# Fitting a minibinder to integration host factor subunit alpha

This site poses a mixed chemical problem. Aliphatic and aromatic side chains form a greasy surface that needs covering, charged residues border it, and an exposed strand edge offers backbone hydrogen bonds. The target was integration host factor subunit alpha from Desulfogranum japonicum. All structures and binding effects described here were computed, not measured.

Target sequence: MKLTKAIIANEIRKANNKVSTKEASKYVETFLAIVKQDIVAGNDLLISGFGKFVVRDKRQRRGRNPQTGDALLLDPRRVVTFHSSVKLREKVNGDVVD

Starting design: EVTLTFDLDGGDEIDLDKIENAFEEAREKKEDLKVKITFSSVDDLEDGVLAIFAAYLQEVREAEEEEGSPEMKEAGKDFVEALIEWAEKKLEQ

The two are predicted to dock like this:
Amino acid sequence: MKLTKAIIANEIRKANNKVSTKEASKYVETFLAIVKQDIVAGNDLLISGFGKFVVRDKRQRRGRNPQTGDALLLDPRRVVTFHSSVKLREKVNGDVVD
Amino acid sequence: EVTLTFDLDGGDEIDLDKIENAFEEAREKKEDLKVKITFSSVDDLEDGVLAIFAAYLQEVREAEEEEGSPEMKEAGKDFVEALIEWAEKKLEQ
Repeated sequence: MKLTKAIIANEIRKANNKVSTKEASKYVETFLAIVKQDIVAGNDLLISGFGKFVVRDKRQRRGRNPQTGDALLLDPRRVVTFHSSVKLREKVNGDVVD
Repeated sequence: EVTLTFDLDGGDEIDLDKIENAFEEAREKKEDLKVKITFSSVDDLEDGVLAIFAAYLQEVREAEEEEGSPEMKEAGKDFVEALIEWAEKKLEQ
């Protein structure tokens, strides 16, 4: 892991100084677990006040085993698209338009 | 709309600075941000999501410090609180 987990944990502690370093790390790991579960299930991930992660599976691709010639299905590539809006970042949670 | 794309299968690496700059550009232009990440493993997805969160928080912190904006300070707190609330709600399910 690069610095990304540490950055998020630090910001959690700065926003809520009652949260210990261990608790902040646990929130980060909880985010990861939830993201993994929802994305594997094919669910979109809406975080109110921030944005939405939309998961789109690319079509399965057909291939061949070059040694046997047998047909095989290649793992689909997935695309996650994060959508954010400046209004969502500047407004109270739940409001999209003034 | 500000758009940023990473193709992790194509050899791209997630660039935290590029995402942070994209958040800054979107905020300054008052435009939506779209970050598209192509991947084939869940571990790569996790890295991408973490980078988006971290880049946003870094952009908000830098804007708060440079502009002295109480709005940006509250935006960072709102985001962290929304993440915590979202995680706690999901754990109850």

The 93-residue binder began with its second strand paired to the target's R78–S84 segment and its second and third helices against the hydrophobic surface. Every substitution was in the binder, and each trial was built on and compared with the running best.

## Trial 1: L50A

L50A, in the second helix, was predicted to strengthen binding and became the running best. Leucine had touched target K5 and L32, whereas alanine kept only L32. Nearby, binder E46 gained a salt bridge to target K5, though it also approached the like-charged E29, and binder D47 reached target K2. The smaller side chain may have made room for these acids to meet the lysines.

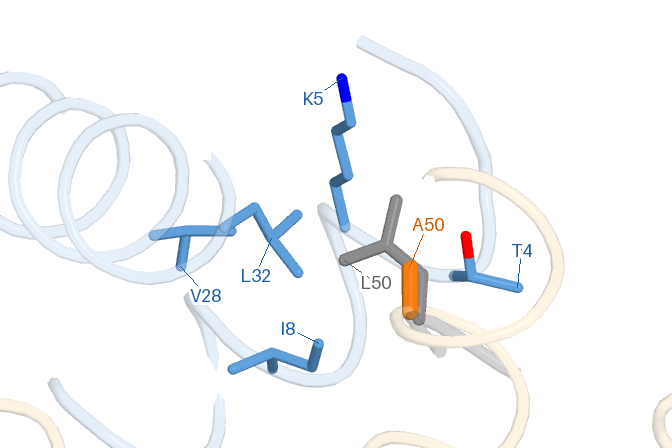
L50A beside target T4, K5, I8, V28 and L32, with the old side chain gray, the new one orange and target residues blue. Only one of the repeated predictions is pictured each time, with dashes for its possible hydrogen bonds; some don't hold up in repeat predictions, and the text doesn't count them.

## Trial 2: I52W

I52W was predicted to weaken binding severely and was discarded. This second-helix isoleucine had nestled against target F50, F53 and F82. The tryptophan variant could not be placed reliably, so its contacts are unknown, but the indole was plausibly too bulky for this aromatic cluster.

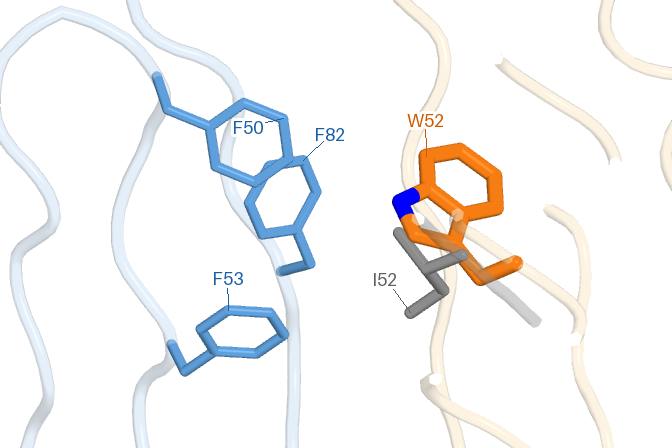
I52W with target F50, F53 and F82.

## Trial 3: E31Y

The loop substitution E31Y left predicted affinity about level and was not kept. Glutamate and tyrosine both merely grazed target R89, suggesting that neither charge nor a ring had much to offer at that distance.

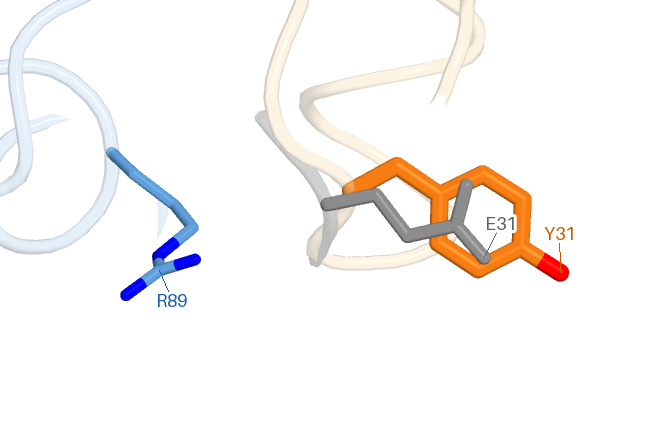
E31Y near target R89.

## Trial 4: E88D

With E88D, in the third helix, the modelled interface was no better or worse, so glutamate stayed. Aspartate preserved the hydrogen bond to target Y27 and also rested against that residue. Either length of acid apparently sufficed.

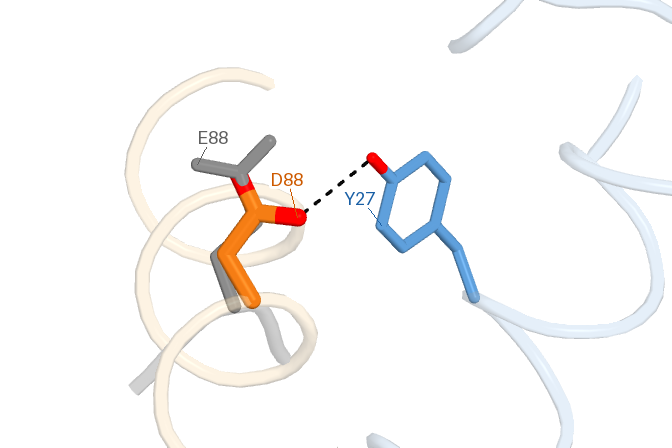
E88D beside target Y27.

## Trial 5: F39L

F39L, in the second strand, made little difference to predicted binding and was set aside. Leucine lost contact with target V79 but retained V80 and R78, including the backbone hydrogen bond to R78. Such main-chain pairing needs no aromatic ring, which may explain the tolerance.

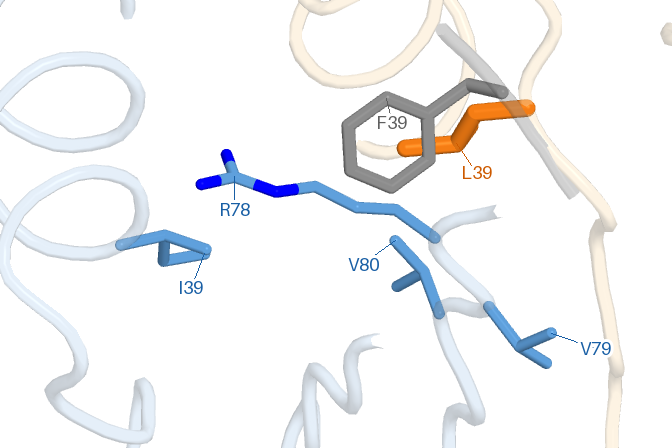
F39L with target I39, R78, V79 and V80.

## Trial 6: D9E

Predicted affinity held steady with D9E, which was not adopted. The loop aspartate had formed a salt bridge with target R77, while glutamate found no lasting partner. That bridge therefore seemed to contribute little, as is common for exposed ion pairs.

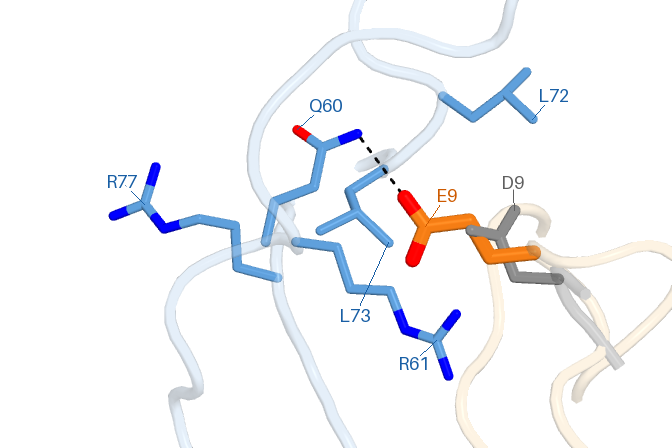
D9E with target Q60, R61, L72, L73 and R77.

## Trial 7: I84V

I84V was predicted neither to stabilize nor to destabilize the complex, and isoleucine remained. At this third-helix position, valine maintained contact with target Y27 and added I12. Both branched hydrophobic residues appeared to fit.

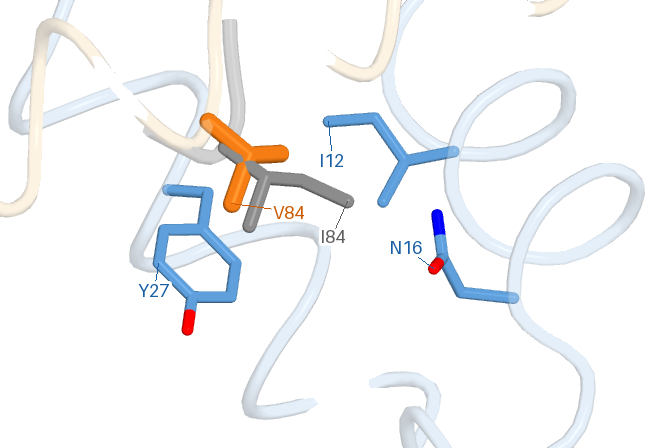
I84V among target I12, N16 and Y27.

## Trial 8: F39Y and F53V

The modelled interface improved with F39Y and F53V together, giving a new running best. In the strand, tyrosine reproduced phenylalanine's contacts with target R78, V79 and V80. In the second helix, valine kept target I8 and F50 but gave up F31, L32, I47 and F53, while neighbouring binder A54 regained target I8.

The helix may have settled differently, but these contacts do not explain the gain, and this trial could not assign it to either substitution.

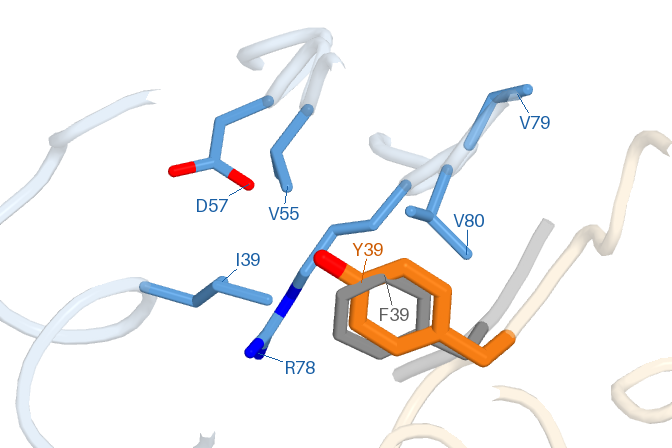
F39Y with target I39, V55, D57, R78, V79 and V80.

## Trial 9: E46A and D47V

Predicted affinity fell with E46A and D47V, both in the second helix, and the pair was dropped. Binder E46 had formed salt bridges with target K5 and K36, and D47 with target K2. Alanine only touched K36, and valine had no persistent contact.

Removing acids from this lysine-rich patch probably cost more than was recovered through a new bridge from binder D43 to target K36 and relief of repulsion from target E29. The share due to each substitution is unknown.

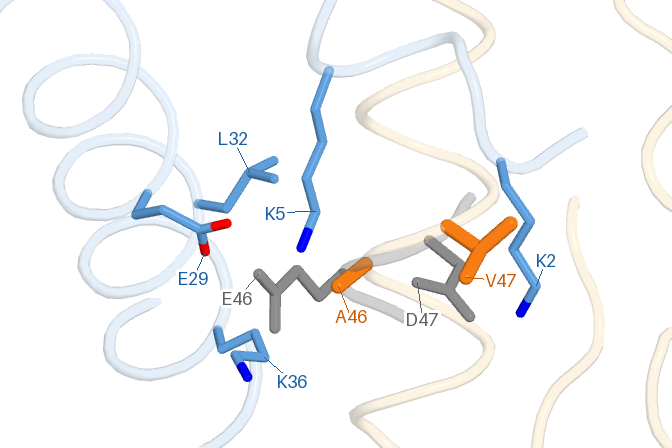
E46A and D47V with target K2, K5, E29, L32 and K36.

## Trial 10: W86R

W86R, in the third helix, was predicted to stabilize the complex and was carried forward. Tryptophan had lain against target F31, I34, L45 and I47. Arginine retained only F31 but hydrogen-bonded to the backbone of target L46. Its long chain can supply nonpolar contact while its tip donates to a carbonyl, a combination that may suit the edge of a hydrophobic patch.

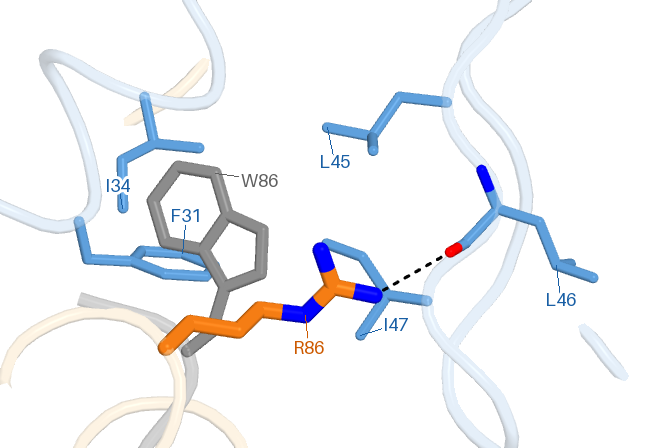
W86R with target F31, I34, L45, L46 and I47, the old binder laid onto the new pose.

## Trial 11: R27F and L83I

Combining R27F and L83I had no clear effect on predicted binding, and neither was retained. In the first helix, phenylalanine reached target V92 where arginine had lacked a steady partner. In the third, isoleucine kept target F31 but lost leucine's contacts with I12 and Y27. The changes might have offset each other, or both might have mattered little.

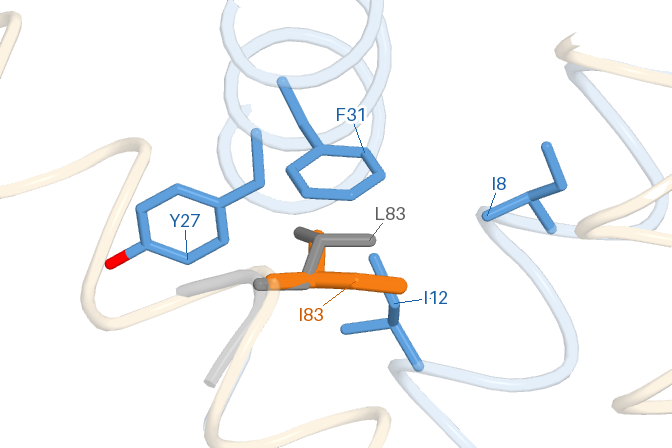
L83I from the paired substitution, with target I8, I12, Y27 and F31.

## Trial 12: L83I

L83I alone also left the modelled interface about as good as before, and leucine stayed. Target I12 and Y27 were again lost while F31 remained. This suggested that the lost contacts were dispensable, and that R27F had not been masking a penalty.

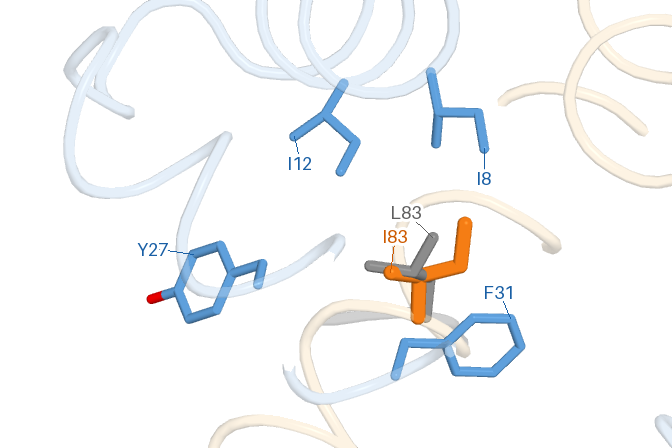
L83I with target I8, I12, Y27 and F31.

## Trial 13: V53F

Restoring phenylalanine through V53F scarcely moved predicted affinity, so valine was retained. The ring added target F31, L32, V35, I47 and F53 to valine's I8 and F50, while binder A54 lost target I8. Broader contact brought no evident benefit. At least with binder R86 present, either size served, which cautions against crediting valine alone for trial 8.

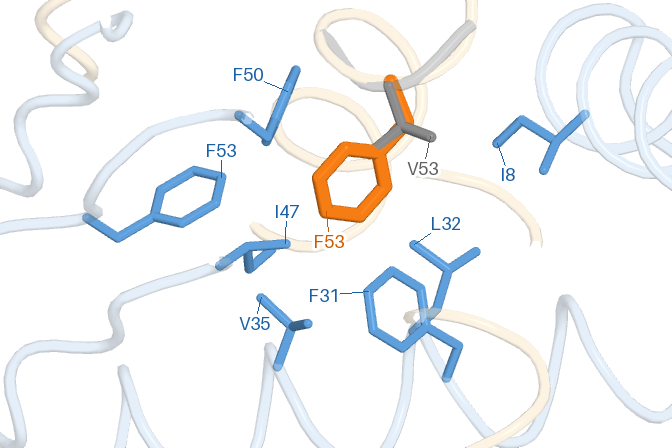
V53F among target I8, F31, L32, V35, I47, F50 and F53.

## Trial 14: D9S and I52L

D9S with I52L was predicted to leave binding essentially unchanged, and the running best stood. Serine lay against target R77, which the loop aspartate now only brushed. Leucine kept target F82 and added F53. Alongside trial 2, this suggested that position 52 accepts a reshaped aliphatic side chain more readily than a much larger ring.

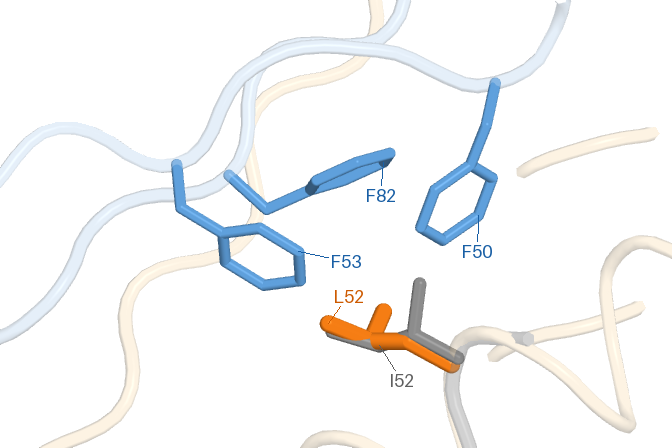
I52L with target F50, F53 and F82.

## Trial 15: V80I

The modelled interface neither improved nor deteriorated with V80I, which was passed over. This third-helix valine touched target I12 and A15, and isoleucine extended to E11 as well. The extra carbon apparently fitted but gained little beside a charged residue.

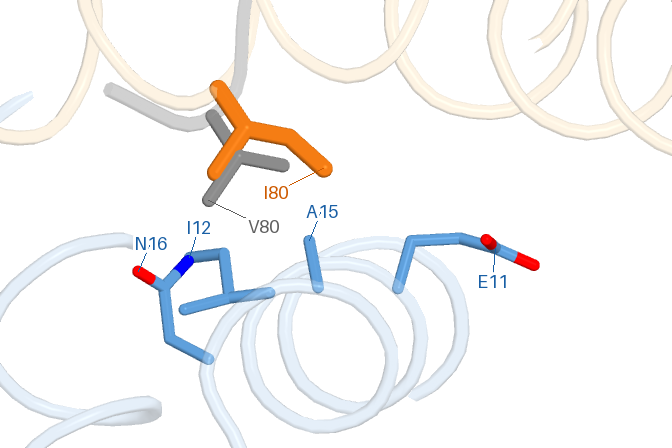
V80I with target E11, I12, A15 and N16.

## Trial 16: S40Q

S40Q was neutral for predicted affinity and was left out. The loop serine had no regular target contact, and glutamine only skimmed target R78, probably too lightly to matter.

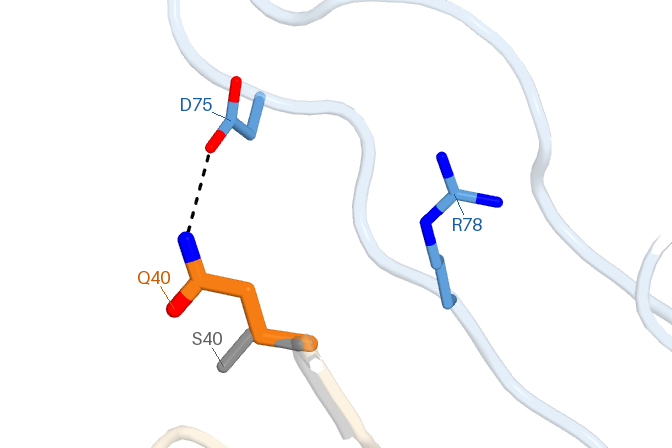
S40Q near target D75 and R78.

## Trial 17: L91D

L91D, in the third helix, was predicted to destabilize the complex and was rejected. Leucine had rested against target K26 and T30. Aspartate formed a salt bridge with K26 but lost that packing. An exposed ion pair, competing with water, probably could not repay the lost nonpolar contact.

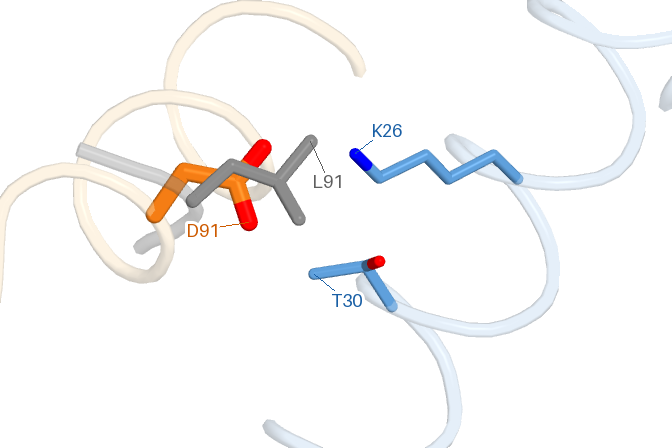
L91D beside target K26 and T30.

## What the target wants

The best design overall came from trial 10 and carried F39Y, L50A, F53V and W86R. It was predicted to bind far more strongly than the start, with a confidently modelled interface.

Final design: EVTLTFDLDGGDEIDLDKIENAFEEAREKKEDLKVKITYSSVDDLEDGVAAIVAAYLQEVREAEEEEGSPEMKEAGKDFVEALIERAEKKLEQ

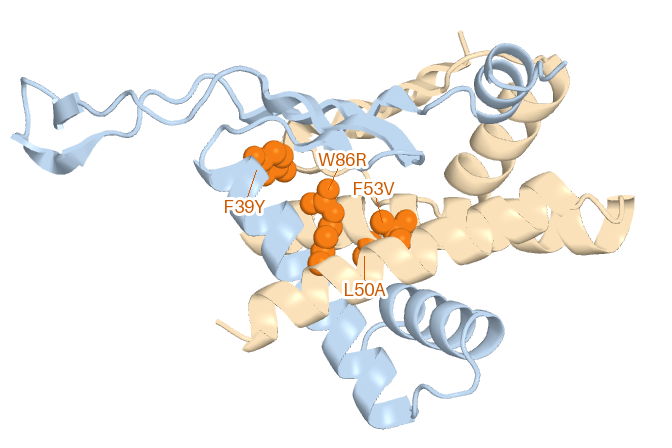
The final complex, with the target pale blue, the binder pale orange and side chains that differ from the start as orange spheres.

The predictions favored a binder whose positions 33, 35, 37 and 39 paired through their backbone with target S84, F82, V80 and R78. The best design had tyrosine at 39, although leucine matched phenylalanine there. Against the hydrophobic surface, they favored small alanine at binder position 50 and a medium aliphatic residue at 52, while 53, 80, 83 and 84 each tolerated another nonpolar side chain.

Around that surface, they favored keeping the acidic pair at 46 and 47 facing target K2, K5 and K36, arginine at 86 reaching the target L46 backbone, and leucine at 91 against target K26 and T30. Either acid at 88 served target Y27, and the tested changes at loop positions 9, 31 and 40 offered little. The predictions argued against tryptophan at 52, removing both acids at 46 and 47, and trading the nonpolar contact at 91 for an aspartate salt bridge.